Designing a nanobody against an acyl-CoA-binding protein-like target from Eleutherodactylus coqui

A leucine on one of the target's helices, the first of an adjacent pair, is the landmark of this site. It sits in a small hydrophobic patch bordered by acidic side chains and arginines. The target is an acyl-CoA-binding protein-like sequence from the frog Eleutherodactylus coqui, possibly one domain of the full protein.

Target sequence: MAEAAFQRAKELVRQLRCKPSDVVEVEFNALVKQAHLGNVNTKRPPLRELLARLEWDAWKRLEGTSQSDAMIRCINMAEELRLKDCKP

Starting nanobody: EVQLVESGGGLVQPGGSLRLSCAASGRWSSVKLLGWFRQAPGKGRELVASILRLFPDTYYPDSVEGRFTISRDNAKRMVYLQMNSLRAEDTAVYYCAADTRKIGAPPDYYWGQGTQVTVSS

Predicted starting complex, target first:
Amino acid sequence: MAEAAFQRAKELVRQLRCKPSDVVEVEFNALVKQAHLGNVNTKRPPLRELLARLEWDAWKRLEGTSQSDAMIRCINMAEELRLKDCKP
Amino acid sequence: EVQLVESGGGLVQPGGSLRLSCAASGRWSSVKLLGWFRQAPGKGRELVASILRLFPDTYYPDSVEGRFTISRDNAKRMVYLQMNSLRAEDTAVYYCAADTRKIGAPPDYYWGQGTQVTVSS
Repeated sequence: MAEAAFQRAKELVRQLRCKPSDVVEVEFNALVKQAHLGNVNTKRPPLRELLARLEWDAWKRLEGTSQSDAMIRCINMAEELRLKDCKP
Repeated sequence: EVQLVESGGGLVQPGGSLRLSCAASGRWSSVKLLGWFRQAPGKGRELVASILRLFPDTYYPDSVEGRFTISRDNAKRMVYLQMNSLRAEDTAVYYCAADTRKIGAPPDYYWGQGTQVTVSS
């Protein structure tokens, strides 16, 4: 049910004409990981890898969110981003 | 496309301090991470400090931890490196770098032309 809409949401965000901010992109990618894999299941990246750590920490903050809830949040976020694409 | 211009290098005695500056122009919004690298003669470039553009996170290797401090001013599009307790082995050309990679992609650095730091008595 939500799986097809989730896949469409990922594709929709990939196709945005105006890239979302880094903060938004990190949050969306974390939701995608939570939806796909559930709770974080890797070690925190080494200190040198600042961007990887940022992405991992965002995923860690979603710990406890069900995969179905994460899918719904991706779908809602993708629609909000679609509506605001290239608008002030 | 990001252009970077370093300044502040020079000759300093061991134990001294220098502050490097880096002015960025171009597509600042594409920059994810800013850093300082150095290259001594006959050696490869070595990361000595990095900072995220939109977050306070920083990194330093053990060789400079506690002596060097990276900072940035997003409004002025400036990056700084405060170097304290300088040693002869810190002698190198210092480069400002901006990583514009897409999240999840390999690094995509833009580089300044470098500024010479020489630590000698």

All structures and effects on binding here are a prediction model's presumably sensible guesses, and none is measured. Numbering is sequential along each chain, with no antibody scheme applied.

That leucine is target L50, and L51 and L54 complete the patch. At the start, binder L33 in CDR1, L52, F55 and Y59 in CDR2, and R101 in CDR3 cover it, while binder K32 and R53 form salt bridges with target D22. Mutations are always in the binder, and each round is built on and compared with the running best, initially this starting design.

Round 1. K32→A with F55→R comes out behind in the prediction. Binder K32 pairs with target D22 and rests against target L51, and alanine has neither its charge nor its reach. Arginine puts a charge where binder F55 meets the nonpolar target V23 and L54. Either change could be responsible, but the variant has no reliable pose to inspect.

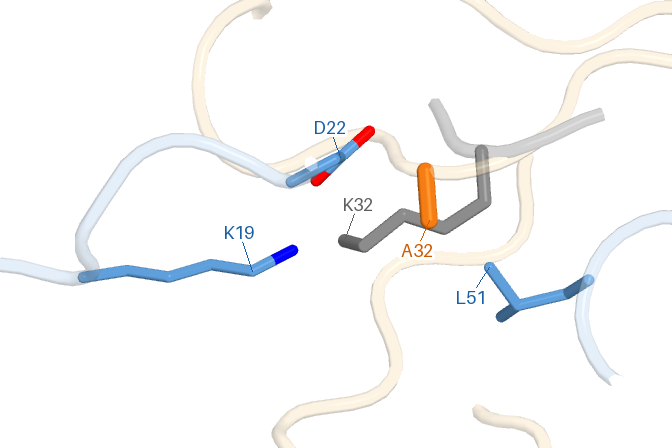
K32→A near target K19, D22 and L51, with the old side chain gray, the new one orange and target residues blue. Throughout, dashed lines are the polar contacts of just the one model drawn; the text counts only contacts that most of the models share.

Round 2. L52→V with Y59→V is predicted to be severely damaging. Binder L52 nestles against target L50, L51 and L54, while binder Y59 spans target L50 and the loop residues L47 and R48. Valine is hydrophobic but shorter than either, so it may simply fail to reach. The model cannot place this variant with confidence.

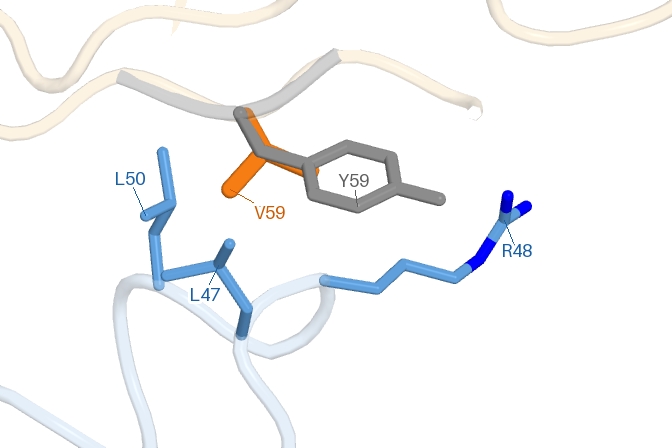
Y59→V, overlaid on the earlier pose, with target L47, R48 and L50.

Round 3. R101→I and G104→A, both in CDR3, come out far behind. Binder R101 lies against target L51, and G104 grazes target E55. Isoleucine looks like a natural partner for leucine, yet no dependable complex emerges. Its branching, or the loss of glycine's backbone freedom, may disturb the loop.

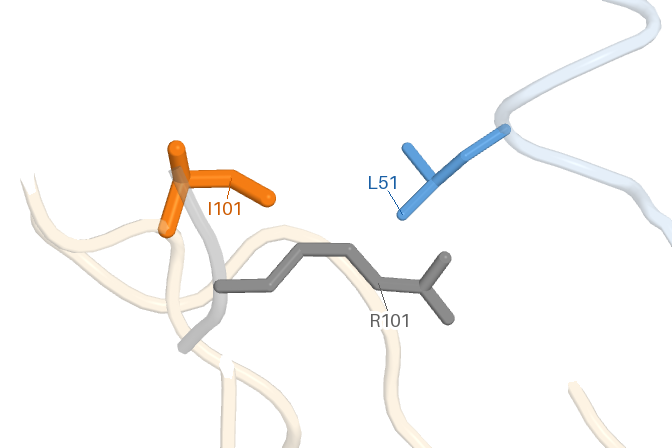
R101→I beside target L51, superimposed on the earlier pose.

Round 4. The prediction puts T58→F with R101→M behind. Methionine keeps a long, flexible chain where binder R101 meets target L51, but drops the charge. Phenylalanine adds bulk at a CDR2 position that only brushes target L50. With the new pose uncertain, the contacts cannot say which matters.

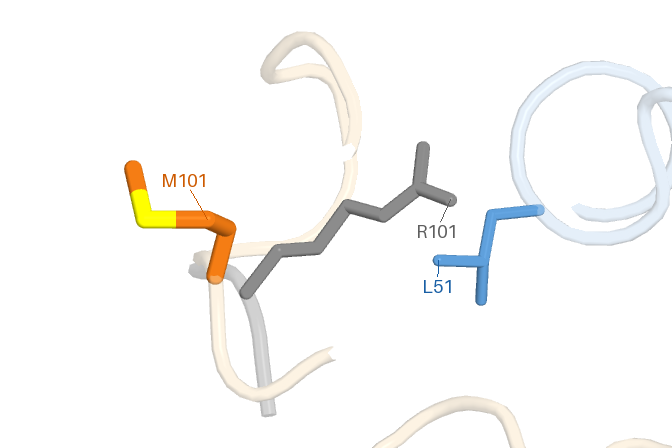
R101→M next to target L51.

Round 5. I51→F plus Y59→M is predicted to be very damaging. Binder I51 hardly meets target L50, so a ring there may mostly crowd the nanobody's own structure. Methionine gives up the flat surface that binder Y59 offers target L47, R48 and L50. No trustworthy pose is available to check either idea.

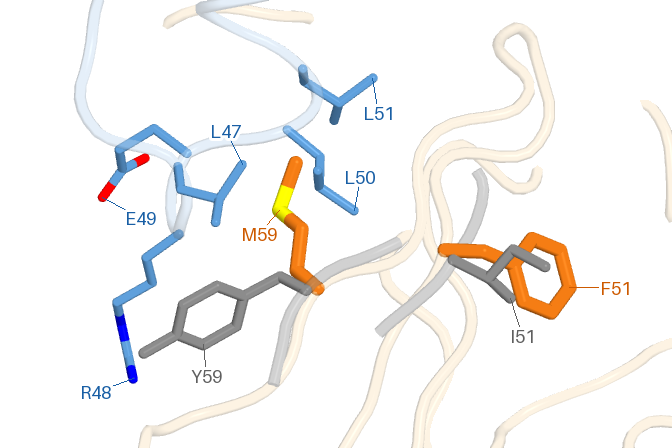
Y59→M and I51→F on the earlier pose, with target L47, R48, L50 and L51.

Round 6. With F55→I and I103→H, the design comes out far behind. Binder F55 covers target V23 and L54, and binder I103 in CDR3 leans on target E25 and E55. Histidine might seem suited to those acids, but it is mostly uncharged at neutral pH. Both mutations plausibly cost nonpolar packing, though the new contacts are unresolved.

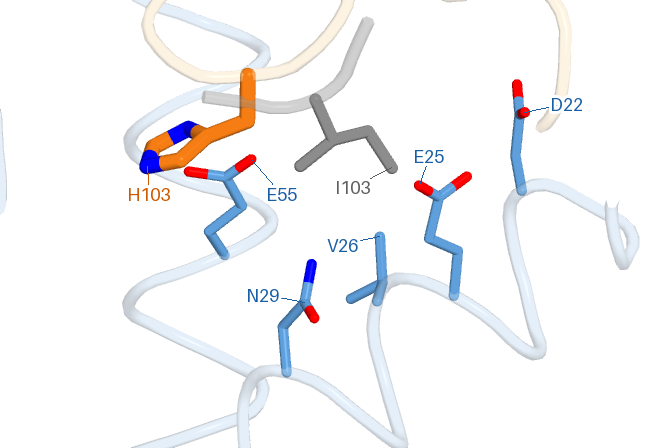
I103→H, set on the earlier pose, among target E25, V26, N29 and E55.

Round 7. D57→R with T58→I is predicted to be advantageous. Both original CDR2 residues only skim target L50, as does the new I58. Binder R57, however, forms a salt bridge with target D57 and lies along target L54, while binder F55 gains contact with target D22. The new pairing probably outweighs the arginine's closeness to the positive target R44 and R61, although its effect is not separated from that of I58. Both mutations enter the running best.

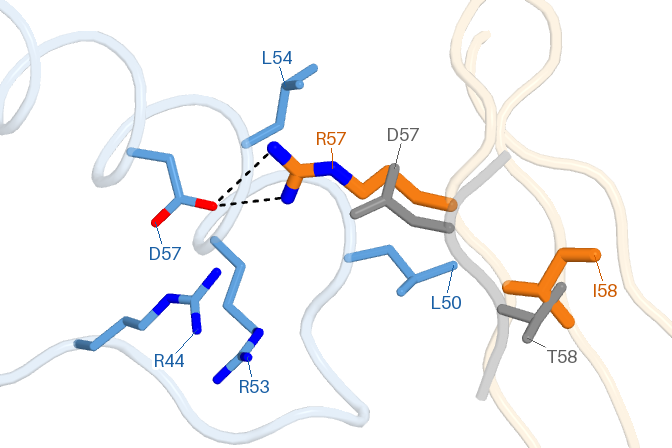
D57→R and T58→I with target R44, L50, R53, L54 and D57.

Round 8. S50→M with L52→I falls far behind the new running best. Isoleucine has the same volume as leucine but branches nearer the backbone, which may spoil the fit against target L50, L51 and L54. Methionine also needs more room than binder S50 takes up at the edge of target L50. The model finds no convincing arrangement.

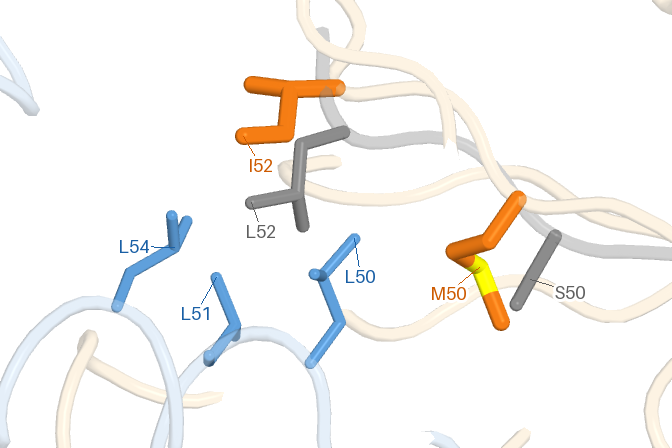
L52→I and S50→M facing target L50, L51 and L54.

Round 9. R53→S and F55→Y come out behind in the prediction. Binder R53 has only a light touch on target D22 in the running best, and serine makes no stable contact. Tyrosine keeps target L54 but loses D22 and V23, perhaps because its hydroxyl shifts the ring. Elsewhere, binder L54 picks up target V23 and L54, while binder R57 slips off target L54, so the cost may be spread across CDR2.

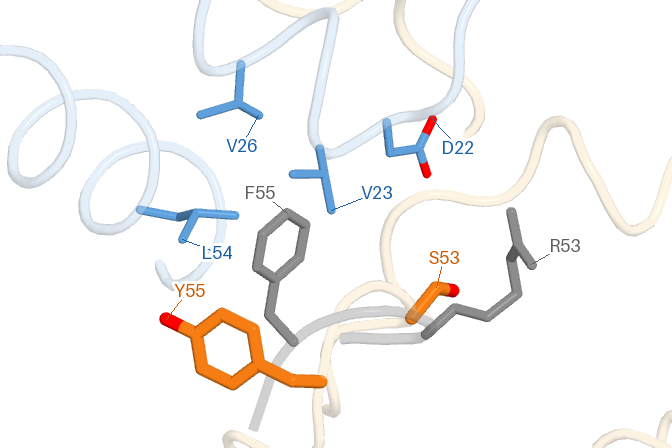
F55→Y and R53→S near target D22, V23, V26 and L54.

Round 10. Combining L52→W with R57→L is predicted to be highly damaging. Tryptophan may be too bulky for the space binder L52 fills on the leucine patch. Leucine at binder position 57 could in principle still touch target L54, but it cannot form the salt bridge with target D57. Where the variant sits is unclear.

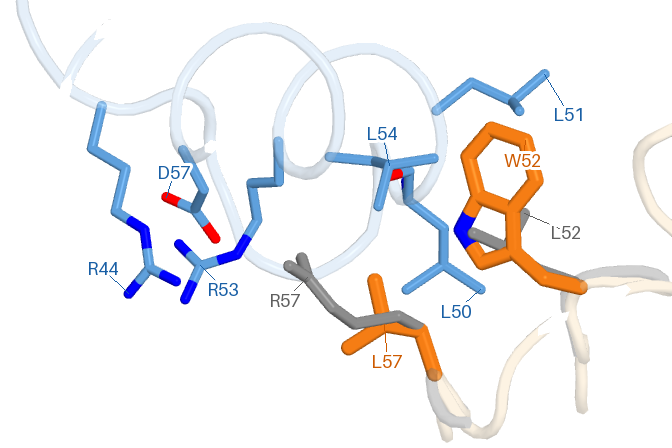
R57→L and L52→W, overlaid on the earlier pose, with target L50, L51, L54 and D57.

Round 11. K32→P with S50→V comes out far behind. Proline removes binder K32's salt bridge to target D22 and constrains the CDR1 backbone, while valine adds a branch near target L50. Losing the lysine should also ease repulsion from nearby target K19, but any such benefit is hidden in a variant with no settled pose.

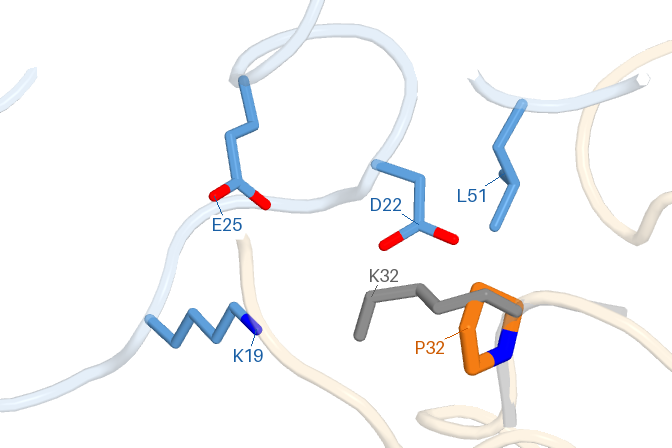
K32→P on the earlier pose, near target K19, D22, E25 and L51.

Round 12. The model rates Y59→L with K102→H as strongly damaging. Binder K102 in CDR3 has no lasting target contact, whereas Y59 lies across target L47, R48 and L50. That makes the lost ring the likelier cause, though the pose is unreliable and an effect on CDR3 shape remains possible.

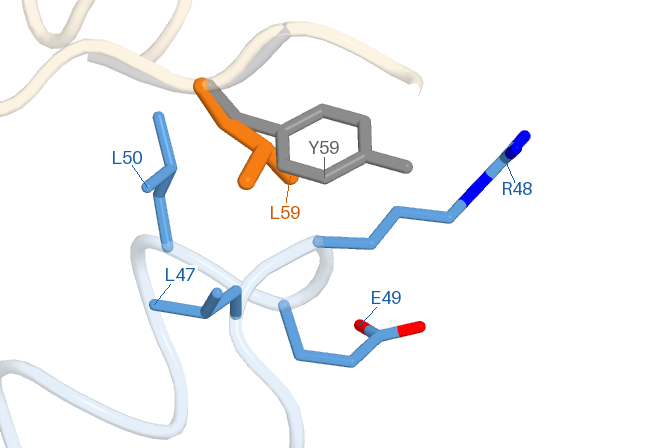
Y59→L, superimposed on the earlier pose, beside target L47, R48, E49 and L50.

Round 13. L33→K and F55→V leave the design far behind in the prediction. Lysine brings a charge to where binder L33 touches target L50, and burying an unpaired charge is usually costly. Valine is probably too small to stretch across target D22, V23 and L54 as binder F55 does. The resulting complex is too uncertain to read.

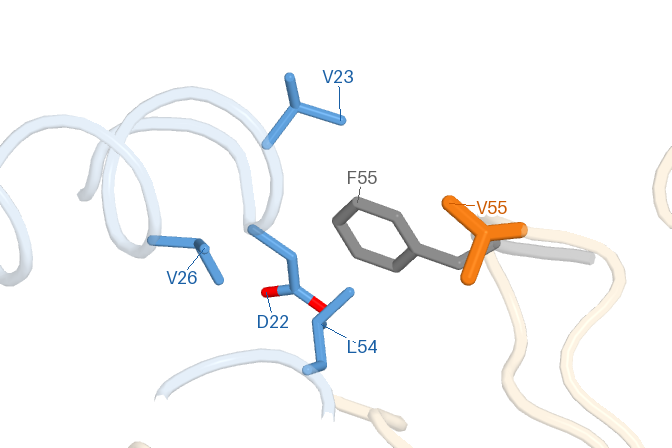
F55→V, placed on the earlier pose, with target D22, V23, V26 and L54.

Round 14. L52→S with I58→F is predicted to be severely damaging. A small polar serine would presumably leave target L50, L51 and L54 poorly covered. The ring at binder position 58, a marginal contact with target L50, also appears in round 4 and may carry its own cost. No credible pose results.

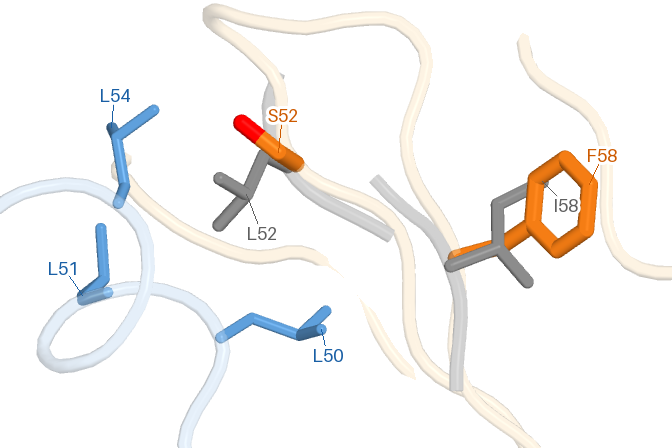
L52→S and I58→F on the earlier pose, facing target L50, L51 and L54.

Round 15. L52→R plus F55→E comes out far behind. Both replace hydrophobic CDR2 side chains with charges, facing the target's leucine patch and V23. The glutamate may also be repelled by target D22. The model does not settle on a binding mode, which is consistent with that mismatch.

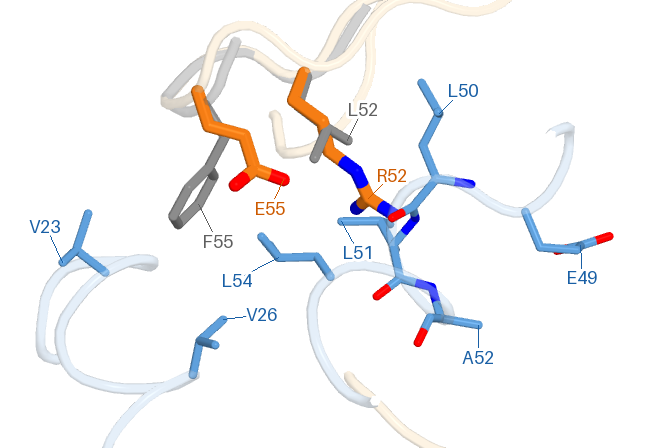
L52→R and F55→E, overlaid on the earlier pose, with target V23, L50, L51 and L54.

Round 16. I51→S with D99→F is very damaging in the prediction. Binder I51 and the CDR3 residue D99 make only glancing contact with target L50 and L51, respectively, so lost contacts do not explain the result. These residues may instead support the loops, though the variant's placement is too doubtful to tell.

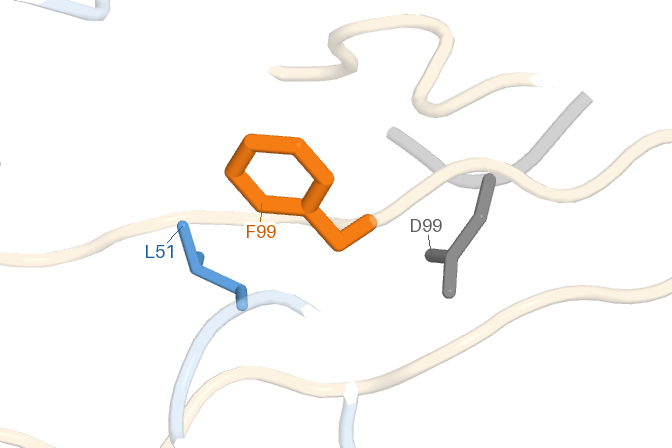
D99→F beside target L51.

Round 17. L54→E with A105→G comes out ahead in the prediction. Binder E54 rests against target D22 as the leucine did, and binder position 105 has no persistent contact before or after. Binder I103 gains target N29, but K32 loses its salt bridge to target D22 and framework L47 leaves target R48. These contacts do not readily explain the gain, especially with an acid now beside an acid. Glycine may let CDR3 settle better, or glutamate may suit a partly exposed position. Both mutations are carried forward.

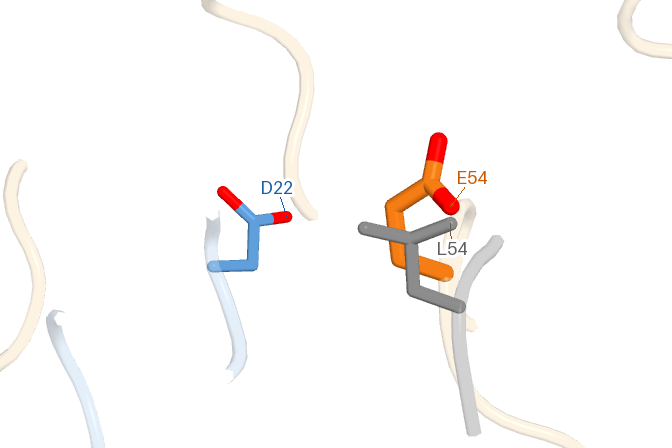
L54→E next to target D22.

Round 18. L33→Y with the reversion E54→L is predicted to be damaging. Binder Y33 keeps target L50 and adds L51, binder L54 still touches target D22, and binder K32 regains its salt bridge. However, binder R57 now lies near the like-charged target R53. That repulsion, the tyrosine's bulk or the lost glutamate could each contribute, so added contacts alone are a poor guide.

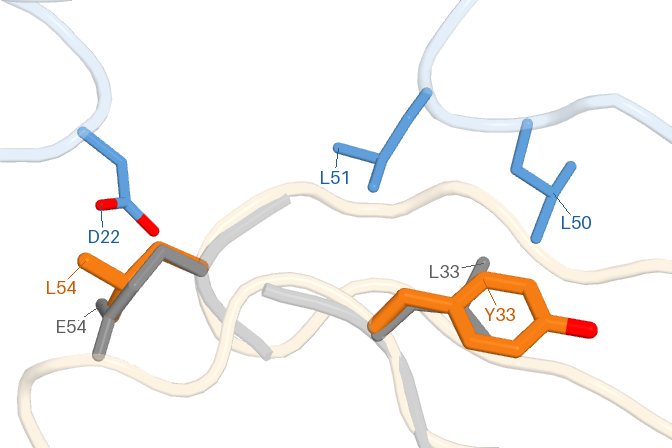
L33→Y and E54→L with target D22, L50 and L51.

Round 19. L52→F and R101→L come out far behind the running best. Phenylalanine sets a rigid ring where binder L52 fits target L50, L51 and L54, and leucine shortens the CDR3 side chain that reaches target L51. Both are hydrophobic, yet no firm pose emerges, suggesting that this patch also demands the appropriate shape.

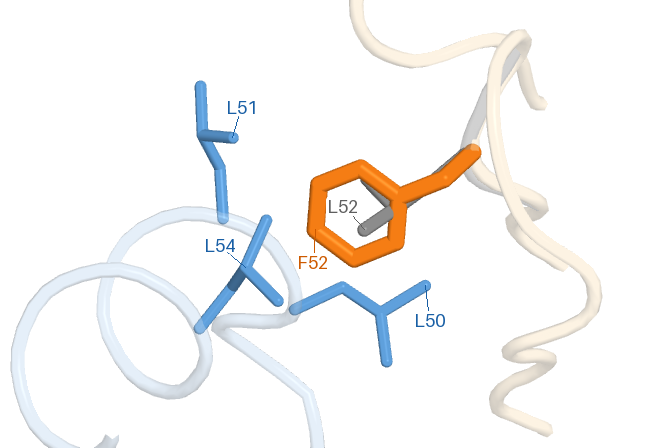
L52→F, set on the earlier pose, against target L50, L51 and L54.

The overall best is the design from round 17, carrying L54→E, D57→R, T58→I and A105→G. It comes out far ahead of the start in the prediction, with a confidently modelled interface.

Final nanobody: EVQLVESGGGLVQPGGSLRLSCAASGRWSSVKLLGWFRQAPGKGRELVASILREFPRIYYPDSVEGRFTISRDNAKRMVYLQMNSLRAEDTAVYYCAADTRKIGGPPDYYWGQGTQVTVSS

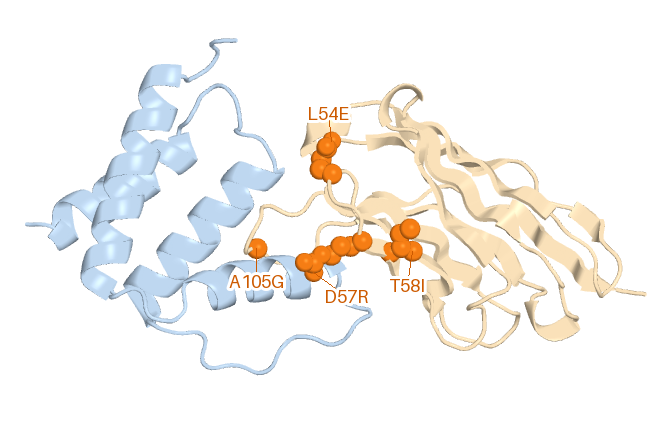
The whole final complex, with the target pale blue, the binder pale orange and side chains that differ from the start as orange spheres.

For this target, the predictions favor a closely fitted hydrophobic center. Binder L52 sits on target L50, L51 and L54, supported by binder L33 on target L50 and the long R101 side chain on target L51. Aromatic rings flank it, with binder F55 on target D22, V23 and L54, and binder Y59 on target L47, R48 and L50.

Around that center, the predictions favor arginines that reach the target's aspartates: binder R53 pairs with target D22, and binder R57 with target D57. Binder K32 and E54 also rest against target D22. In CDR3, the nonpolar I103 lies among target E25, V26, N29, L51 and E55, and the backbone of binder G104 hydrogen bonds to target E55.

The predictions disfavor designs that put new charges on the leucine patch, resize or rebranch binder L52, alter the rings at binder positions 55 and 59, or trade binder R101 for a hydrophobic residue. Because the mutations all come in pairs, these are recurring patterns and not isolated effects. The changes that come out ahead leave the hydrophobic center intact and adjust its rim.